# Mutating a minibinder against a DUF7161 family protein

The target is a DUF7161 family protein from Mycolicibacterium.

Target sequence: MTRVSYYAHVGGGRSLTDPTSIIRRTHAAPAVDESFHRDLHWRPTERLRRYWLGHNDDDVDEITAAQAHAIMRRWRGEAAAKAGRWPPVGANPIRYDQTGLHGRLAVLLTDLPTNDAGVPVDLPRGTTHVEIIEDTPNATLTLRVHPVGDAGRVVFIDHTQLALVTDDQSEQS

Starting binder sequence: SARYRRNLHLYNRHLRRVADGNIEHTKLLRAAKGAGDTKLFQAHLKDWQRVQAKDAKKHARLLAAVLS

The two are predicted to dock like this:
């Protein structure tokens, strides 16, 4: 068991939700620092050490693992879209009359910045997986869902914006 | 207000960076002393003094923003 801390590198006016890179510090002996970029690779970095020493003008802010993983999921989805792999070939949105959906996993086909009440939820398409908590689309042709691992964040999404997860995608998060 | 909370965040971030920086600079000085490398020790000390001057200017600016 090794503790990991995450940070956002926010140079050039970037925000904590769209940073230049993500930095992780693995608290081994010695500590190991790595940065993650839009090319989807972790690489060794001196940025955090140089930041502490005052040798960099770009700011670094600590973020949660959940925040870091959300950003990485978005970047993976953007890369897949650029490569033409999203949505997957043969993906089908849920039909308005489809049944047996309760407990099924689906992937979000559109960005959902806010819920029905206007509260920010920031669920990006392509990487957000949801669990469906209704058997079939309701009278407004939406489905009640929650993000995997976040059962308290219930949202309603149009059935056309959800595709059921296939076996080759079942282990993703 | 939102402006006050943002300014306070930036100020607190600066305080944390300075505190972690003091730890890292001290490690560099201790390592140079342990190695008996007086030239390196003096270089690290001059570097830290330079950084402290920059940090003091930023501290004053951020504090003024919080108090405005």
């Amino acid at each position: 068991m090794t503790r990991v801390s995450y940070y956002a590198h926010v140079g050039g006016g970037r925000s904590l939700t769209d940073p230049t890179s993500i930095i992780r510090r693995t608290h081994a002996a010695p500590a190991v620092d790595e940065s993650f970029h839009r090319d989807l690779h972790w690489r060794p970095t001196e940025r955090l050490r140089r930041y502490w020493l005052g040798h960099n003008d770009d700011d670094v802010d600590e973020i949660t693992a959940a925040q870091a993983h959300a950003i990485m999921r978005r970047w993976r989805g953007e890369a897949a879209a650029k490569a033409g792999r999203w949505p997957p070939v043969g993906a089908n949105p849920i039909r308005y009359d489809q049944t047996g959906l309760h407990g099924r996993l689906a992937v979000l086909l559109t960005d959902l910045p806010t819920n029905d009440a206007g509260v920010p939820v920031d669920l990006p398409r392509g990487t957000t997986h949801v669990e469906i908590i209704e058997d079939t689309p309701n009278a407004t042709l939406t489905l009640r869902v929650h993000p995997v691992g976040d059962a308290g964040r219930v949202v309603f999404i149009d059935h056309t914006q959800l595709a059921l997860v296939t076996d080759d995608q079942s282990e993703q998060s | 207000s939102a402006r006050y909370r943002r300014n306070l965040h930036l100020y607190n971030r600066h305080l944390r960076r300075v505190a972690d920086g003091n730890i890292e600079h001290t490690k560099l000085l201790r390592a140079a002393k342990g190695a008996g490398d007086t030239k390196l020790f003096q270089a690290h000390l001059k570097d830290w003094q330079r950084v402290q001057a920059k940090d003091a200017k930023k501290h004053a600016r951020l504090l003024a923003a919080v108090l405005s």

All structures and binding outcomes here are computational predictions, and none has been measured.

## Design 1: His9→Lys, Ala19→Lys, Thr38→Asp

What happens when the starting binder, our first parent sequence, takes three charged residues?

Prediction: The mutations are expected to be harmless, but bring no gain. Binder His9 hydrogen-bonds to target Asp61, whereas Lys9 only grazes target Leu16, which suggests that this bond is dispensable. Binder positions 19 and 38 have no lasting contact with the target before or after. The parent sequence stays.

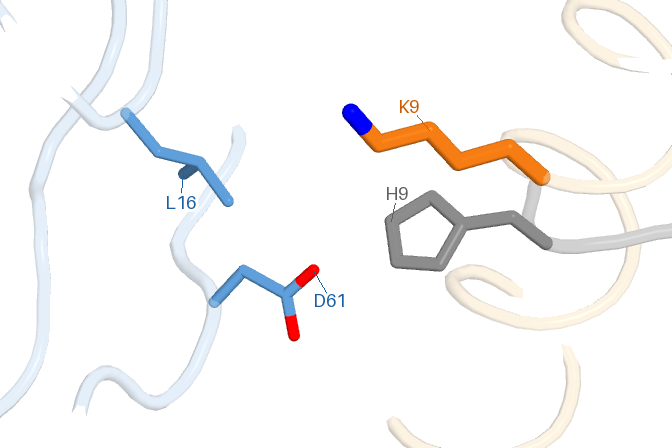
His9→Lys with target Leu16 and Asp61, showing the old side chain in gray, the new one in orange and target residues in blue. Throughout, dashed lines are the polar contacts of just the one model drawn; the text follows the consensus of the predictions, so the two can differ.

## Design 2: Arg17→Glu

What does reversing the charge at binder position 17 do?

Prediction: The design is predicted to bind far worse. Arg17, on the binder's first helix, lies against target Tyr51 and Trp52 and hydrogen-bonds to their backbone. With glutamate, no reliable binding arrangement emerges. A likely reason is that this shorter, negative side chain cannot donate hydrogen bonds to backbone carbonyls.

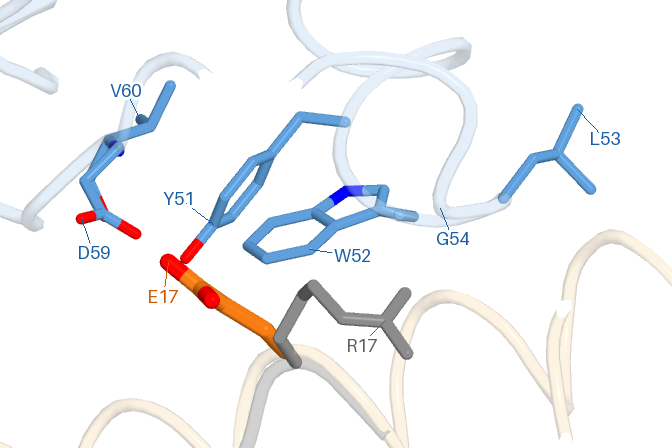
Arg17→Glu overlaid on the parent's pose, with target Tyr51, Trp52 and Asp59.

## Design 3: His9→Phe, Arg13→Ile, Arg17→Leu

How do hydrophobic side chains fare at three polar positions of the binder?

Prediction: The calculation strongly disfavors them. In the parent sequence, Arg13 rests against target Asp59 and Asp61 and forms salt bridges with both, while His9 and Arg17 supply hydrogen bonds. The new side chains can make none of these polar interactions, which may be why the binder's placement becomes uncertain. No single mutation can be blamed.

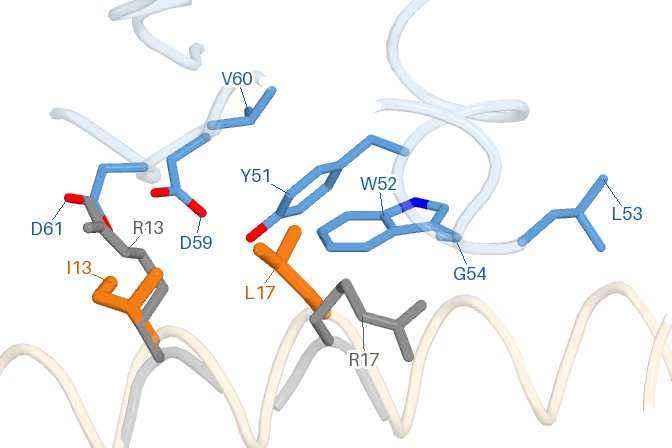
Arg13→Ile and Arg17→Leu overlaid on the parent's pose, with target Tyr51, Trp52, Asp59 and Asp61.

## Design 4: His25→Phe

Does it matter which aromatic ring occupies binder position 25?

Prediction: Phenylalanine is predicted to be harmful. His25, on the first helix, both touches target Leu53 and hydrogen-bonds to its backbone. Phe25 still touches it, but has no ring nitrogen to make the bond, and that loss probably accounts for the decline.

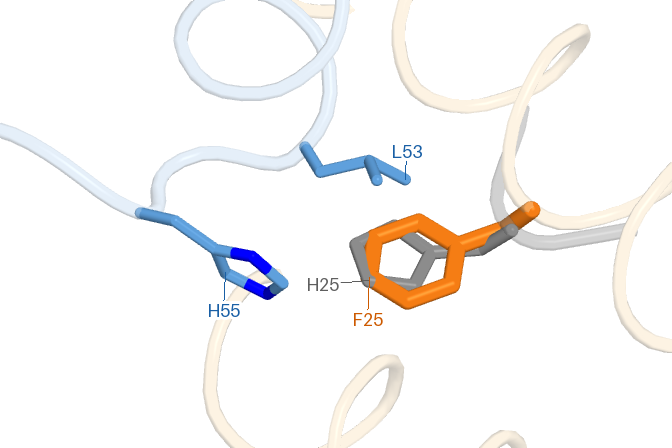
His25→Phe with target Leu53 and His55.

## Design 5: Leu28→Phe

What is the effect of a larger hydrophobic residue one turn further along the binder's helix?

Prediction: Modelled binding is worse. Leu28 and Phe28 both sit against target Leu53, so the contacts alone do not explain the difference. Leucine's smaller, branched shape may fit there better than a flat ring.

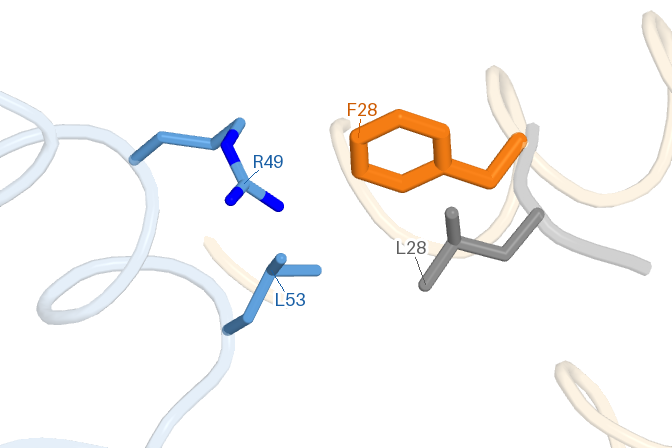
Leu28→Phe with target Arg49 and Leu53.

## Design 6: Asp20→Ser

What follows when a small, neutral residue replaces the acid at binder position 20?

Prediction: The mutation is predicted to be helpful. This first-helix position touches target Trp52 with either residue, so no new contact explains the gain. One possibility is that a hydroxyl is less costly than a carboxylate to shield from water beside the tryptophan ring. This design becomes the parent sequence.

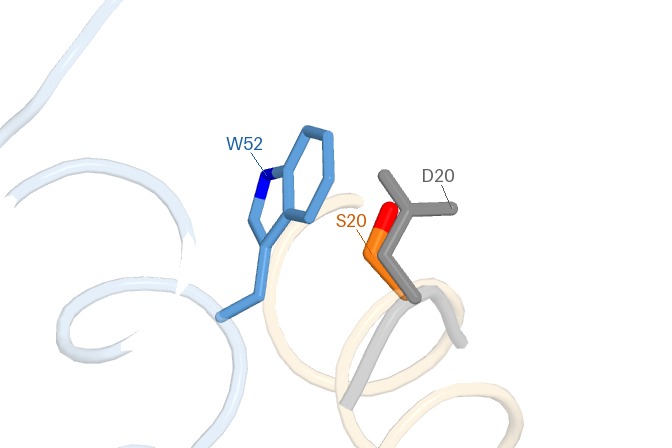
Asp20→Ser with target Trp52.

## Design 7: Arg17→Asn, Ser20→Leu, Gly21→Met

How does the binder respond to three mutations around target Trp52?

Prediction: It is expected to bind much worse. In the parent sequence, Arg17 and Ser20 lie against that tryptophan and Gly21 just brushes it. The mutant has no well-defined position on the target. Asparagine may be too short to reach arginine's backbone partners, and the two bulkier residues may crowd the ring, but these effects cannot be separated.

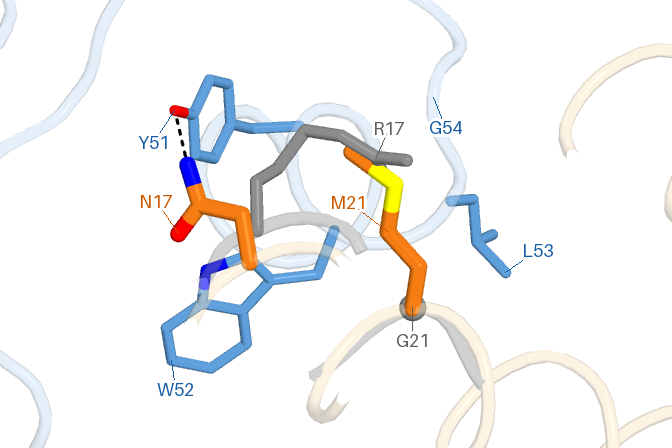
Arg17→Asn and Gly21→Met with target Tyr51, Trp52, Leu53 and Gly54.

## Design 8: Glu24→Asp

What if binder residue 24 keeps its charge but becomes one methylene shorter?

Prediction: The change is heavily disfavored by the calculation. Glu24, on the first helix, nestles against target Trp52 and Leu53, and with aspartate the complex cannot be modelled with confidence. Glutamate's extra carbon plausibly supplies nonpolar contact while holding the charge farther out. Aspartate is also less suited to a helix.

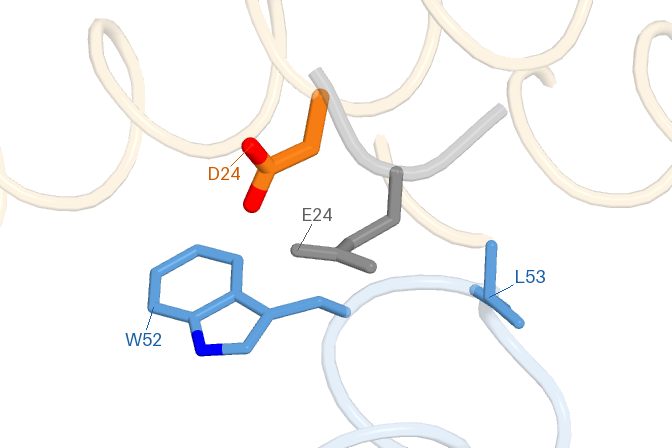
Glu24→Asp with target Trp52 and Leu53.

## Design 9: Arg16→Glu, Glu24→Gly, Leu28→Pro

What do a charge reversal, a glycine and a proline do in the binder's first helix?

Prediction: Together they are predicted to be very harmful. In the parent sequence, Arg16 forms a salt bridge with target Asp61, while Glu24 and Leu28 both meet target Leu53. No dependable docking remains. Charge repulsion, lost packing and a destabilized helix could all contribute.

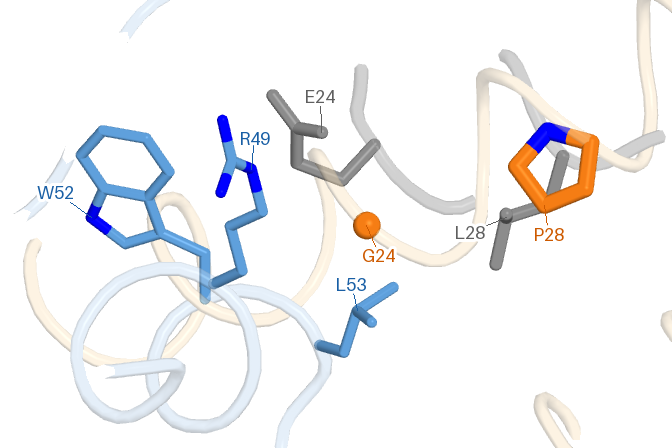
Glu24→Gly and Leu28→Pro overlaid on the parent's pose, with target Arg49, Trp52 and Leu53.

## Design 10: Glu24→Trp, Leu28→Ile, Lys58→His

What comes of changing contact residues on both binder helices?

Prediction: Computed binding is far worse. The mutations alter two binder residues that cover target Leu53 and replace Lys58, which reaches from the second helix to form a salt bridge with target Asp59. The mutant finds no convincing fit. Tryptophan's bulk or histidine's shorter reach may matter, though neither is tested alone.

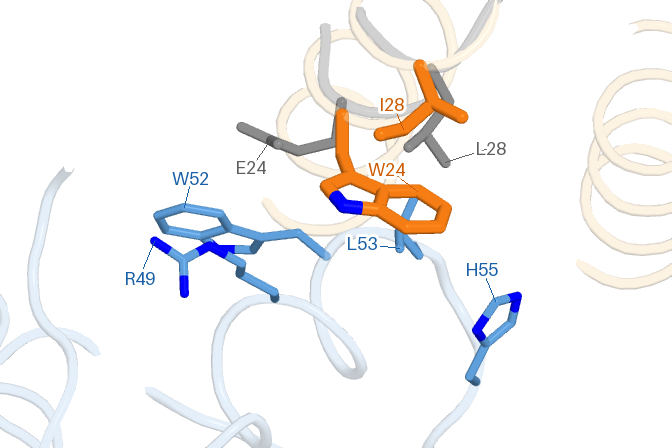
Glu24→Trp and Leu28→Ile overlaid on the parent's pose, with target Trp52, Leu53 and His55.

## Design 11: Lys54→Arg

How does arginine compare with lysine at position 54 of the binder's second helix?

Prediction: The exchange is predicted to be neutral. Both side chains can donate hydrogen bonds, and both bond to the backbone of target Gly54. The salt bridge between binder Lys58 and target Asp59 disappears without an evident net cost. The parent sequence keeps Lys54.

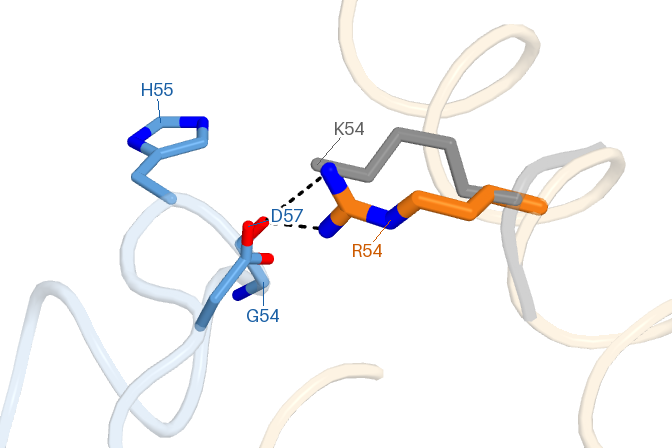
Lys54→Arg with target Gly54, His55 and Asp57.

## Design 12: Leu10→Asn, Ser20→Pro, Gln52→Asp

What happens with proline at binder position 20 and two mutations outside the interface?

Prediction: The calculation disfavors this design by a wide margin. Pro20 still touches target Trp52, and binder positions 10 and 52 remain without stable target contacts. Elsewhere, binder His9 loses its hydrogen bond to target Asp61, Arg17 its bond to the backbone of target Tyr51, and Lys58 its salt bridge with target Asp59. Proline may distort the helix and shift these residues, although its effect is not isolated.

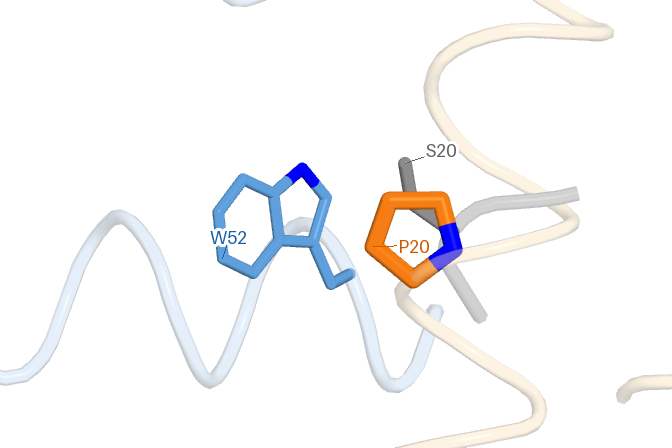
Ser20→Pro with target Trp52.

## Design 13: Leu10→Asn, Arg16→Leu, Ser20→Asn

What happens with two asparagines and a leucine introduced into the binder's first helix?

Prediction: The design is predicted to bind better. Asn20 touches target Trp52 as serine does, position 10 still has no persistent target contact, and Leu16 gives up arginine's salt bridge with target Asp61. These contacts do not explain the gain, and no one mutation can take the credit. All three carry forward into the new parent sequence.

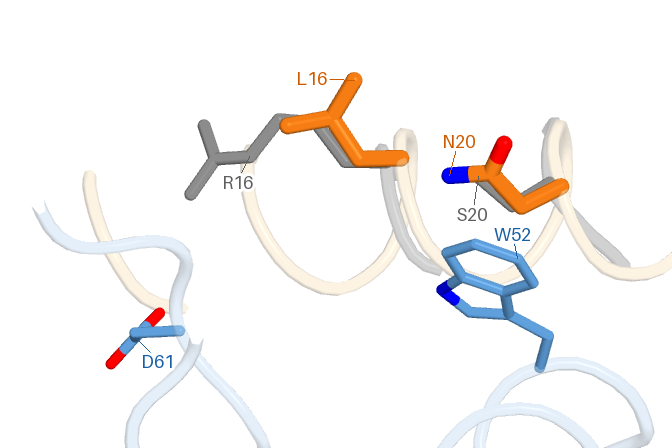
Ser20→Asn and Arg16→Leu with target Trp52 and Asp61.

## Design 14: Gly21→Ser

What does adding a small polar side chain at binder position 21 do?

Prediction: Serine is disfavored by the calculation. Gly21 makes only glancing contact with target Trp52, whereas Ser21 hydrogen-bonds to its backbone. Crowding, or the cost of stripping water from the hydroxyl, may outweigh the added bond.

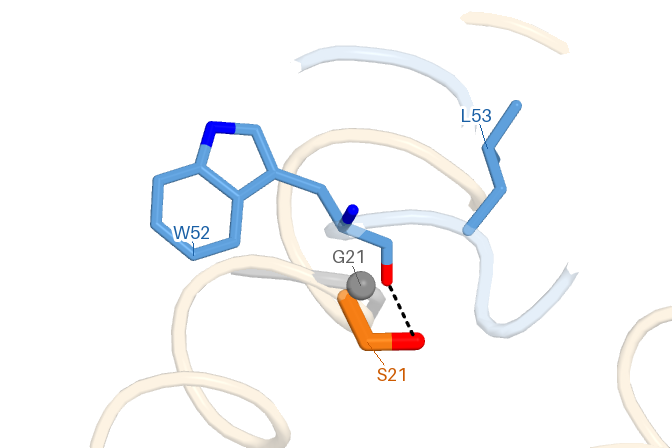
Gly21→Ser with target Trp52 and Leu53.

## Design 15: Arg13→Glu, Arg17→Tyr, Asp47→Val

How does the binder fare when three charged contact residues are replaced?

Prediction: Much worse binding is expected. Besides the two arginines, the design removes Asp47, a second-helix residue that leans on target His55 and hydrogen-bonds to it. The binder can no longer be placed reliably. Glu13 probably repels target Asp59 and Asp61, and valine's side chain cannot hydrogen-bond, but each mutation's share is unknown.

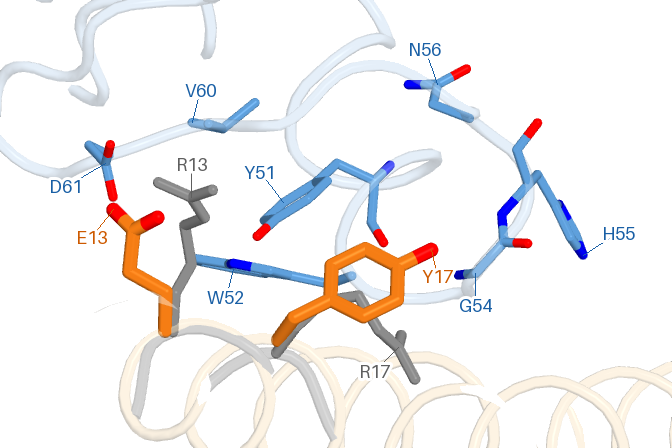
Arg13→Glu and Arg17→Tyr overlaid on the parent's pose, with target Tyr51, Trp52, His55 and Asp61.

## Design 16: Arg13→Ile, Arg17→Pro, Leu28→Tyr

What do isoleucine, proline and tyrosine do along the contact face of the binder's first helix?

Prediction: The combination is predicted to be severely harmful. It removes the side chains that pair with target Asp59 and Asp61 and hold the backbone of target Tyr51 and Trp52, and it puts a ring in place of Leu28. No trustworthy complex results. Lost polar contacts and a proline-bent helix are both plausible causes.

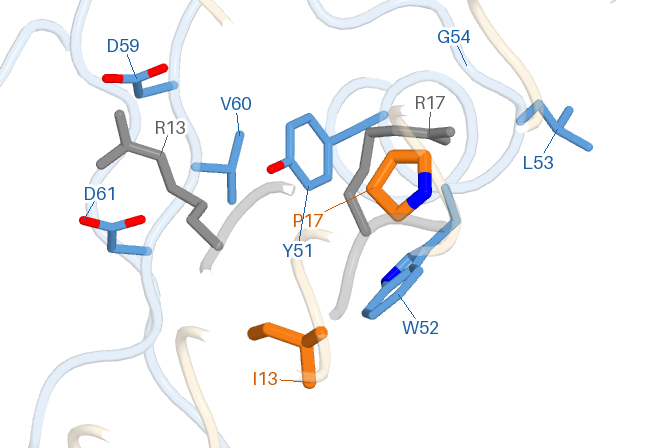
Arg17→Pro and Arg13→Ile with target Tyr51, Trp52, Asp59 and Asp61.

## Design 17: Leu28→Met, Arg50→Pro, Lys58→Arg

What if methionine at binder position 28 accompanies two second-helix mutations?

Prediction: The design is computed to bind worse. Met28 keeps leucine's contact with target Leu53, but Pro50 loses arginine's faint contact with target His55, and Arg58 lacks lysine's salt bridge with target Asp59. Binder Asp47 also loses its hydrogen bond and packing with target His55, perhaps because the nearby proline disturbs the helix. The parent sequence stays.

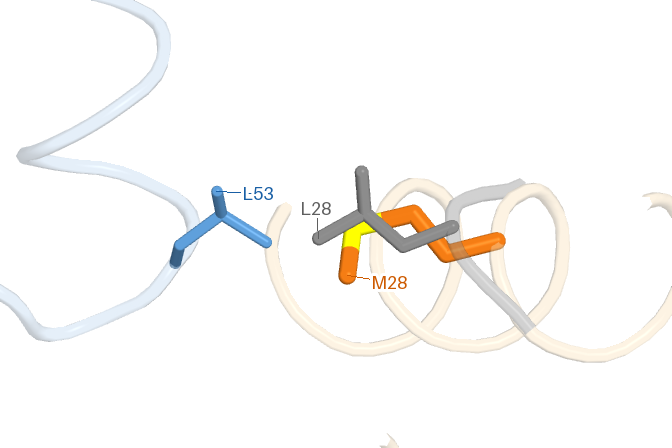
Leu28→Met with target Leu53.

## The best design and what the target wants

Design 13 is the best overall. It differs from the start by Leu10→Asn, Arg16→Leu and Asp20→Asn, and is predicted to bind far better, with a confidently modelled interface.

Final binder sequence: SARYRRNLHNYNRHLLRVANGNIEHTKLLRAAKGAGDTKLFQAHLKDWQRVQAKDAKKHARLLAAVLS

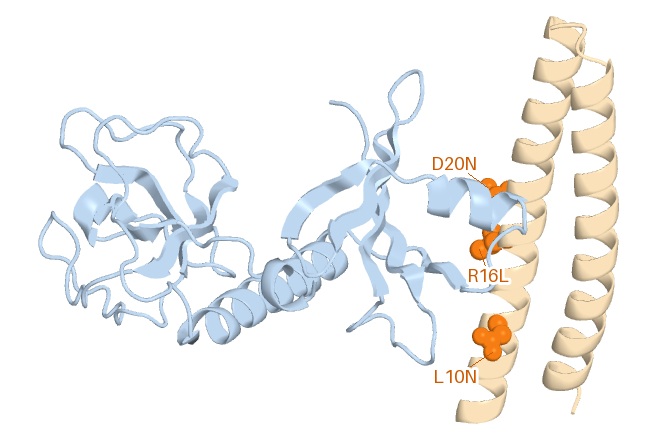
The final complex, with the target in pale blue, the binder in pale orange and side chains that differ from the start as orange spheres.

The predictions favor a first helix that grips the target from Tyr51 to Leu53 through both packing and backbone hydrogen bonds. Single mutations support a long hydrogen-bond donor at binder position 17 (arginine), glutamate's length at 24, a polar ring at 25 (histidine) and leucine over phenylalanine at 28. Beside target Trp52, the calculation prefers a small, neutral, polar residue at binder position 20 and glycine at 21.

Binder Arg13 supplies positive charge to target Asp59 and Asp61, and binder Asp47 hydrogen-bonds to target His55. Both appear worth keeping, though neither is mutated alone. Lysine or arginine at binder position 54 suits the backbone of target Gly54, while the polar contacts of binder His9, Arg16 and Lys58 seem more expendable.

The predictions argue against reversing the charge at binder position 17, shortening 24 or enlarging 21. Every design that adds a proline to a helix is also disfavored, although each carries other mutations too.